HicA is a bacterial protein, the toxin of the HicAB toxin–antitoxin system. The site considered here lies on its β-strands and the loops beside them, where valines sit among charged residues.

Target sequence: MNNKHRKALATVFTDPVSGTVEWTAIEKLLIAADAEVVEGNGSRVRFVKDDEVETFHRPHPAKEAKRYQVRAARAFLERIGVRP

The binder is a nanobody (VHH) of 125 residues, starting as: EVQLVESGGGLVQPGGSLTLSCAASGFTFSDRAVAWYRQAPGKKRELVAGIAYDGGTYYMDSVKGRFTISRDNAKNSVYLQMNSLRAEDTAVYYCATLNERLISNRFSAAAFDLWGQGTLVTVSS

Here is the predicted structure of the unmutated complex.
């Protein structure tokens, strides 16, 4: 996990929930946390680690993740034991 | 209807060999990720071997050098050649795959959405 991943991790765990973090930063963070990626149809993507799964739709045309996606990413990271 | 059917299990003495087959029905394996898992009574299901979309192979440490996973697209099948079998290899063996593309080689069980019914391998004197 590099400095960009650590910054994204800190941002994902910031309150109030960030509205400016880019989705690609979250995706790279989840991969750096050893989640496997399953590409679905269209914008659908699943992240899998241990027995945990989280499903997202990549935002488009916006680059920023929606706040509910940031909350979902935080919850997934907590379930797999990853914290800042 | 899509199915995976495992076969080739049985009773074998320590040091023996078996070949497990996983045949796809109702779809084509092609470049899908495929994994063999096993589960002994009272134990968690564990990854044994996998073949990735790009043909890369993975083996758990205890089976490296003894087991070989292979794919035969002409027969729409994946095989697990098991040599030098030991008592601790006794388990029900499952093959698993998924329709979507798995990007990494970790082969987490939660990523797989199609599983066979299993074939029993017993290694005993």
């Amino acid at each position: 996990m590099n400095n960009k991943h650590r910054k994204a991790l800190a941002t994902v765990f910031t309150d109030p929930v960030s509205g400016t973090v880019e989705w690609t930063a979250i995706e790279k963070l989840l991969i750096a946390a050893d989640a496997e990626v399953v590409e679905g149809n269209g914008s659908r993507v699943r992240f899998v680690k241990d027995d945990e799964v989280e499903t997202f739709h990549r935002p488009h045309p916006a680059k920023e993740a929606k706040r509910y996606q940031v909350r979902a990413a935080r919850a997934f990271l907590e379930r797999i034991g990853v914290r800042p | 209807e899509v199915q995976l059917v495992e076969s080739g299990g049985g009773l074998v003495q320590p040091g023996g060999s078996l070949t497990l087959s996983c045949a796809a029905s109702g779809f084509t394996f092609s470049d899908r990720a495929v994994a063999w898992y096993r589960q002994a009574p009272g134990k968690k299901r564990e990854l044994v071997a996998g073949i990735a979309y790009d043909g890369g192979t993975y083996y758990m440490d205890s089976v490296k050098g003894r087991f070989t996973i292979s794919r035969d697209n002409a027969k729409n099948s994946v095989y697990l050649q098991m040599n030098s079998l030991r008592a601790e290899d006794t388990a029900v063996y499952y093959c698993a795959t998924l329709n979507e593309r798995l990007i990494s080689n970790r082969f987490s069980a939660a990523a797989f959405d199609l599983w066979g019914q299993g074939t029993l391998v017993t290694v005993s004197s």

Numbering runs sequentially along each chain and follows no antibody scheme. On the target, the strands supply Glu36 through Asn41, Arg44, Arg46, Val48, Lys49 and Val53, and the loops supply Asp34, Ala35, Asp50 and Asp51.

Each round mutates the incumbent, the best design so far, and is compared with it. All structures and outcomes are computed, and none has been confirmed by experiment.

## Round 1: A110L

Q: Is the A110L variant predicted to outperform the starting design in binding HicA?

A: No, it is predicted to underperform. The mutation puts a larger hydrophobic side chain in CDR3, the binder's third binding loop. Neither design can be placed reliably on the target, so contacts cannot explain the loss. The starting design remains the incumbent.

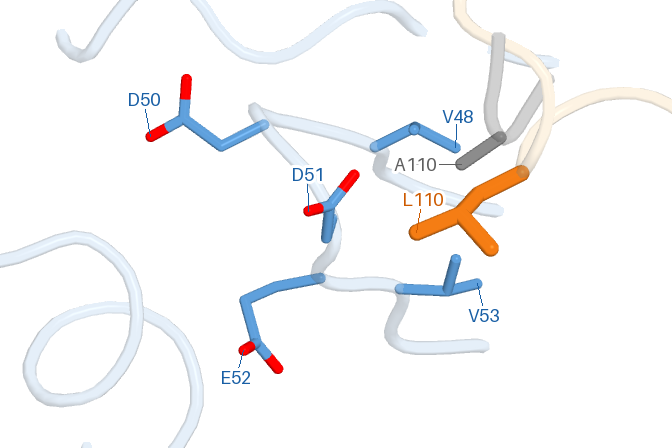
A110L, with the old side chain in gray, the new one in orange, and target Val48 and Asp50 through Val53 in blue. These views use one predicted model apiece and draw its polar contacts as dashes; the discussion ignores those that don't recur across predictions.

## Round 2: S104P/S108E

Q: Pick the word for the S104P/S108E variant's predicted binding: stronger or weaker?

A: Weaker, and the incumbent stays. In place of two CDR3 serines, proline restricts the backbone and removes an amide hydrogen, while glutamate adds negative charge. Either could be costly near an acidic patch, but there is no trustworthy pose to check this against.

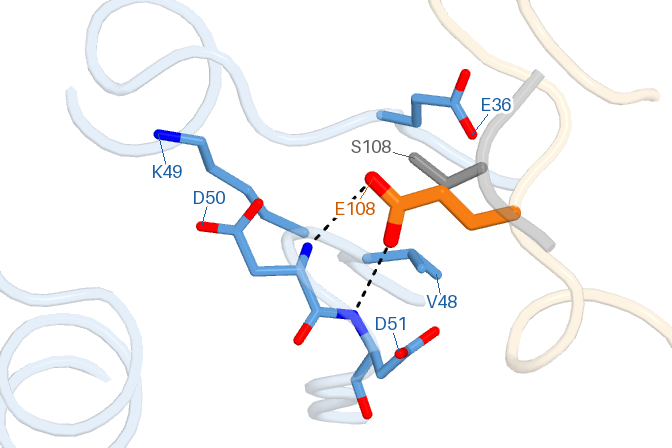
S108E with target Glu36, Val48, Lys49, Asp50 and Asp51.

## Round 3: L102F/S108R

Q: How would L102F/S108R change the interaction with the target?

A: It is expected to weaken it, so the pair is dropped. CDR3 gains an aromatic ring and a long, positive side chain, yet the binder's placement remains uncertain. Adding a charge opposite to the site's acids is evidently not enough in this combination.

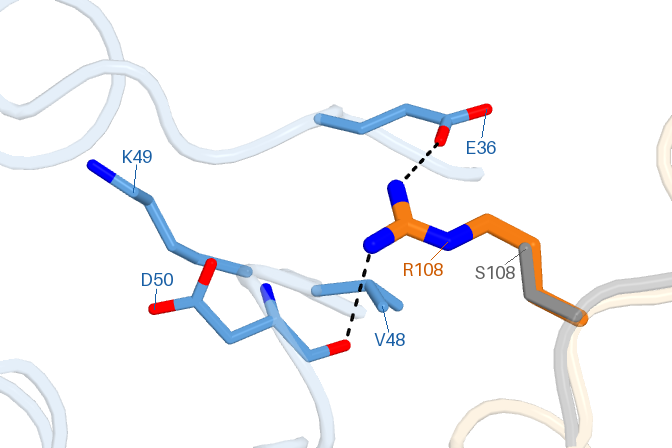
S108R with target Glu36, Val48, Lys49 and Asp50, the old binder laid onto the new pose.

## Round 4: V34M/I103V

Q: Does V34M/I103V affect how the nanobody binds?

A: It seems to: predicted binding weakens. Methionine lengthens a CDR1 side chain, and valine shortens a CDR3 side chain by one carbon. No dependable interface emerges to show which matters, and neither is kept.

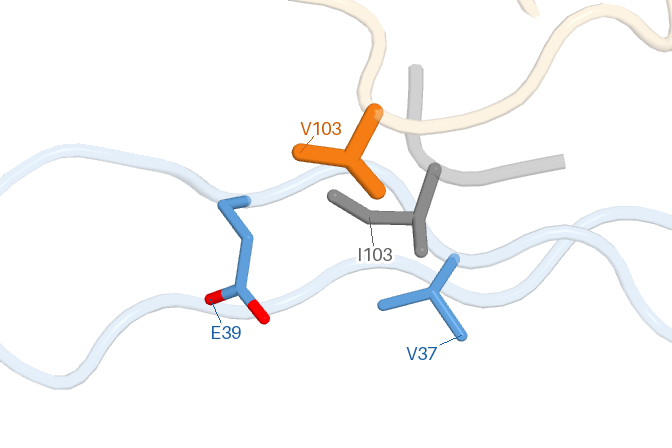
I103V with target Val37 and Glu39.

## Round 5: L98I/N105V

Q: Is it fair to say that L98I/N105V outperforms the incumbent?

A: No, its computed binding is poorer, and it is set aside. Both CDR3 mutations introduce branching next to the backbone, and the second also removes a polar amide. With the pose still unsettled, the cause is unknown.

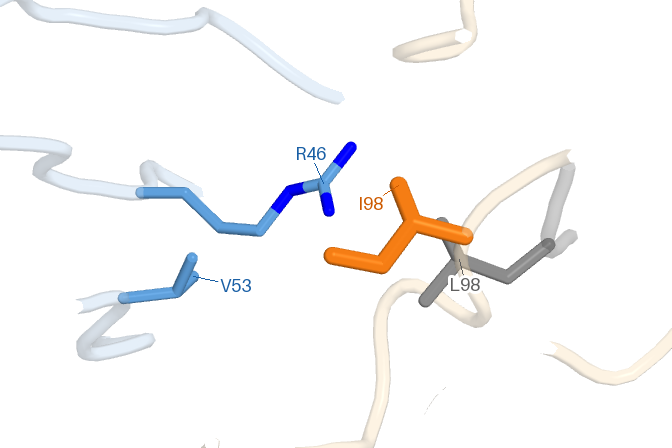
L98I with target Arg46 and Val53, the old binder laid onto the new pose.

## Round 6: A110N

Q: Is the A110N variant's modelled binding stronger or weaker?

A: Weaker, so the starting design stays. Polar asparagine and hydrophobic leucine have now both lost to the binder's Ala110. That suggests a preference for a small side chain, although no reliable contacts back up the inference.

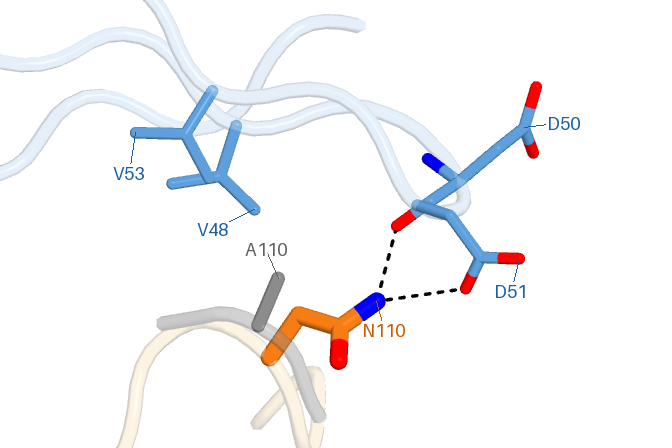
A110N with target Val48, Asp50, Asp51 and Val53.

## Round 7: S104T

Q: What would S104T do to the interaction?

A: It is predicted to strengthen it greatly, and the variant becomes the incumbent. The serine version has no settled pose, whereas this one does. The binder's Thr104, in CDR3, hydrogen-bonds to target Glu36 through both backbone and side chain. It also hydrogen-bonds to the backbone of target Val37 and rests against that residue.

Threonine keeps serine's hydroxyl and adds a methyl group. The methyl plausibly supplies packing surface and limits rotation, holding the hydroxyl toward the target strand.

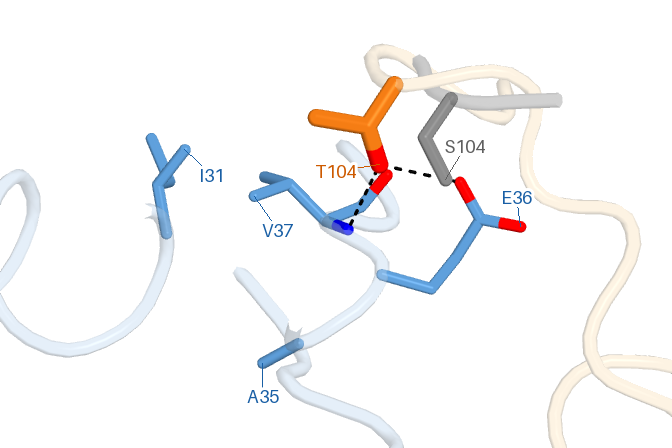
S104T with target Ile31, Ala35, Glu36 and Val37.

## Round 8: L102Y

Q: Does the L102Y variant outperform the incumbent in predicted binding?

A: No, it falls far short and is discarded. In CDR3, the binder's Leu102 lies against target Glu36; with tyrosine there, the complex is no longer well defined. Leucine can nestle against the carbon stem of a glutamate, and a longer, rigid ring may not fit the same space.

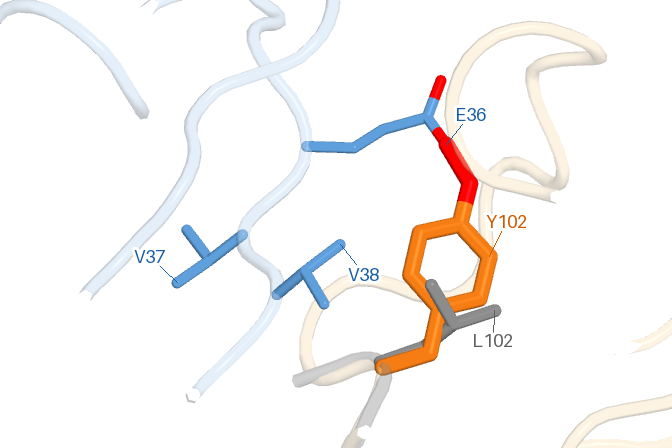
L102Y with target Glu36, Val37 and Val38.

## Round 9: N105Y

Q: Stronger or weaker: which describes the expected binding of N105Y?

A: Much weaker, so the binder keeps Asn105. Both residues at this CDR3 position use their backbone to hydrogen-bond to target Glu36. Nearby, the binder's Ser108 trades its packing against target Val48 for packing against Glu36. The ring may be distorting the loop, though this small change in contacts hardly explains so large a loss.

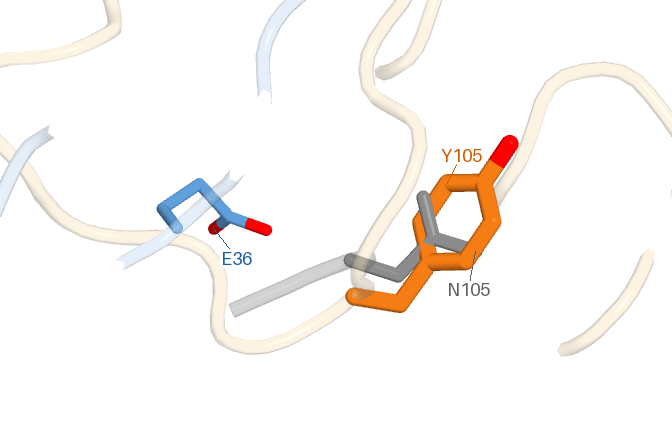
N105Y with target Glu36.

## Round 10: S108N

Q: How would S108N alter the interaction?

A: It is predicted to strengthen it, and S108N joins S104T in the incumbent. The binder's Ser108 makes a backbone hydrogen bond to target Glu36 and touches target Val48. Asn108 keeps both and adds a hydrogen bond to the backbone of target Asp50. The longer amide side chain probably spans a gap that serine cannot. The binder's Arg106 also gains a hydrogen bond to the backbone of target Ile31.

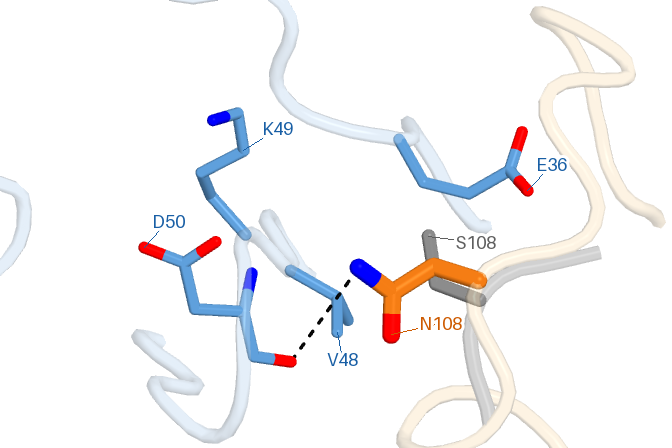
S108N with target Glu36, Val48, Lys49 and Asp50.

## Round 11: R106W/A110F

Q: Does R106W/A110F make a difference to binding?

A: It appears to: computed binding weakens sharply, and the incumbent holds. The binder's Arg106 forms a salt bridge with target Asp34, hydrogen-bonds to the backbones of target Ile31 and Ala35, and packs against Asp34 and Glu36. The binder's Ala110 only grazes target Arg46, Val48, Asp50, Asp51 and Val53.

With both rings in CDR3, no reliable pose remains. Tryptophan cannot replace arginine's charge, and phenylalanine may crowd the target, but their separate effects are unknown.

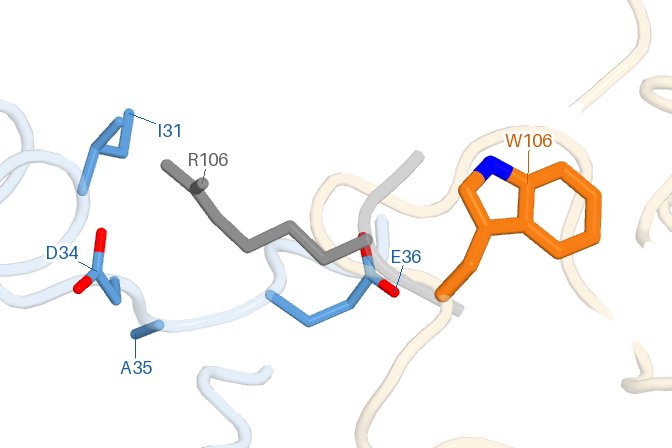
R106W with target Ile31, Asp34, Ala35 and Glu36, the variant laid onto the earlier design's pose.

## Round 12: R106Y/N108S

Q: Is R106Y/N108S expected to outperform the incumbent?

A: No, it is predicted to bind far more weakly and is dropped. The binder gives up the side chains that reach target Asp34 and Asp50, and its placement becomes uncertain. This variant differs from the well-placed round 7 design only by R106Y, so the loss of the pose points to tyrosine. Returning to Ser108 probably adds to the cost.

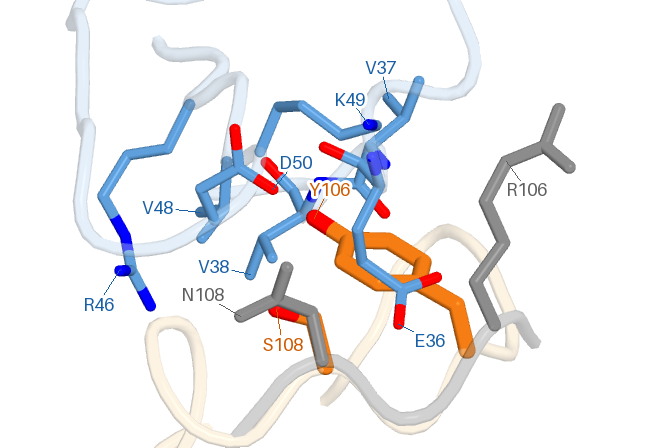
R106Y/N108S with target Glu36 through Val38, Arg46 and Val48 through Asp50, the variant laid onto the earlier design's pose.

## Round 13: T104Y

Q: Choose a word for the T104Y variant's computed binding: stronger or weaker?

A: Weaker, by a wide margin, so the binder keeps Thr104. Tyrosine still hydrogen-bonds to target Glu36, but it loses threonine's contacts with Val37 and leans on Val38.

The pose shifts. Binder Leu102 meets target Val38, binder Ile103 pairs backbones with target Glu39, and binder Asp113 forms a salt bridge with target Arg46. Meanwhile, binder Glu100 loses its own bridge to Arg46 and its packing against target Val38 and Gly40. The ring seems too large for threonine's place, and the new contacts apparently do not compensate.

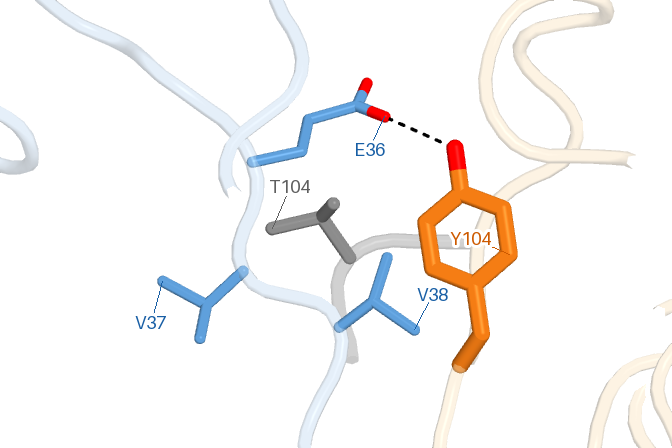
T104Y with target Glu36, Val37 and Val38, the old binder laid onto the new pose.

## Round 14: N99F/R106H

Q: How would N99F/R106H change the interaction?

A: It is predicted to strengthen it, and both CDR3 mutations enter the incumbent. Binder position 99 has no consistent target contact before or after. His106 retains arginine's backbone hydrogen bond and packing with target Glu36, but gives up the contacts with Ile31, Asp34 and Ala35. Elsewhere, binder Ala111 gains packing against target Val48, and binder Asp113 gains a salt bridge with target Arg46.

The loop may settle better as a whole, outweighing the lost contacts. Neither mutation is tested alone, so neither can take the credit.

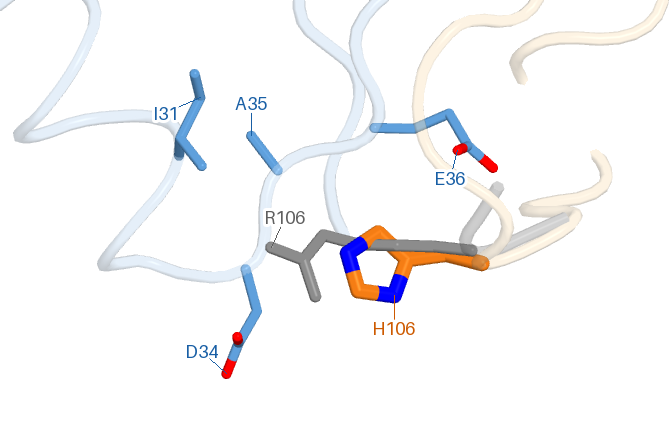
R106H with target Ile31, Asp34, Ala35 and Glu36.

## Round 15: T104R/H106R

Q: Does T104R/H106R affect binding?

A: It seems to: modelled binding weakens greatly, and the incumbent stays. Binder Thr104 and His106 both contact target Glu36, and Thr104 also holds Val37, but the double-arginine variant cannot be placed with confidence. Earlier designs accommodate Arg106, making T104R the likelier cause, although those designs lack Phe99.

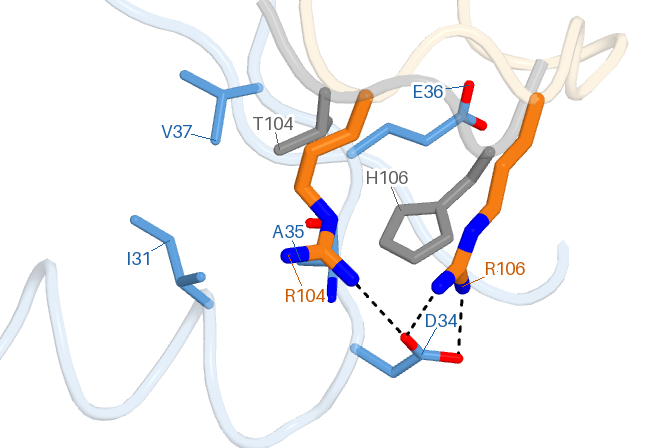
T104R/H106R with target Ile31 and Asp34 through Val37.

## Round 16: N108I/A111P

Q: Is it correct to say that N108I/A111P outperforms the incumbent?

A: No, its predicted binding is far weaker, and neither mutation is kept. The pose becomes unreliable, and either CDR3 change could be responsible. Isoleucine lacks the amide through which binder Asn108 reaches target Asp50. Proline may bend the backbone where binder Ala111 hydrogen-bonds to target Arg46 and sits against Val48.

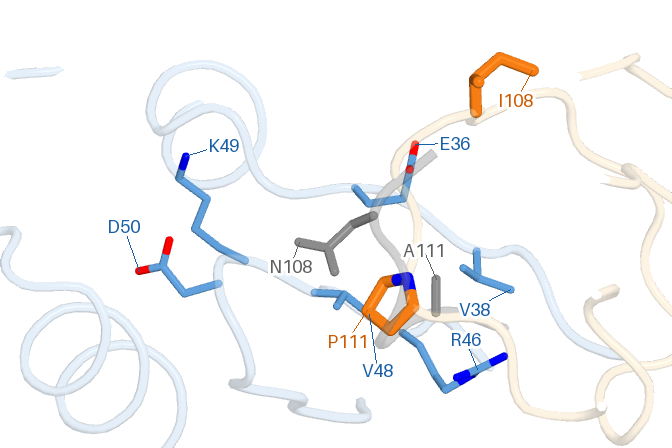
N108I/A111P with target Glu36, Val38, Arg46 and Val48 through Asp50, the variant laid onto the earlier design's pose.

## What HicA wants from a binder

The best design overall is the round 14 variant, which carries N99F/S104T/R106H/S108N. It has a confidently modelled interface and is predicted to bind far better than the start.

Final sequence: EVQLVESGGGLVQPGGSLTLSCAASGFTFSDRAVAWYRQAPGKKRELVAGIAYDGGTYYMDSVKGRFTISRDNAKNSVYLQMNSLRAEDTAVYYCATLFERLITNHFNAAAFDLWGQGTLVTVSS

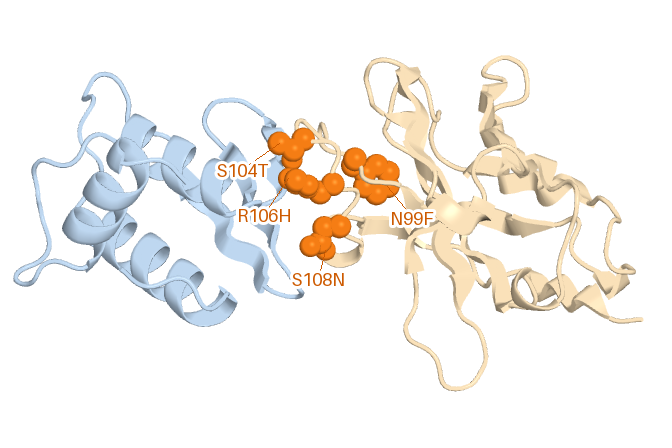
The final complex, with the target in pale blue, the binder in pale orange and the side chains that differ from the start as orange spheres.

The predictions favor a CDR3 that follows the target strand and gathers around Glu36. Binder Arg101 and Ile103 pair backbones with target Glu39 and Val37, respectively, while the backbones of binder His106, Phe107 and Asn108 hydrogen-bond to Glu36. Acidic side chains meet the target's arginines, with binder Glu100 bridging to Arg44 and Arg46, and binder Asp113 to Arg46. Binder Leu98 and Ala111 add nonpolar contact with target Val38 and Val48.

The clearest predicted preferences in the binder are for compact hydrogen-bonding side chains: threonine at 104 and asparagine at 108. Leucine at 102, asparagine at 105 and a small alanine at 110 beat the alternatives tried, and Phe99 and His106 are favored as a pair. The predictions disfavor tyrosine at 102, 104, 105 or 106, and larger residues at 110. Prolines at 104 or 111, arginine at 104, tryptophan at 106, and charged or hydrophobic residues at 108 also look unfavorable, though that evidence comes only from paired mutations.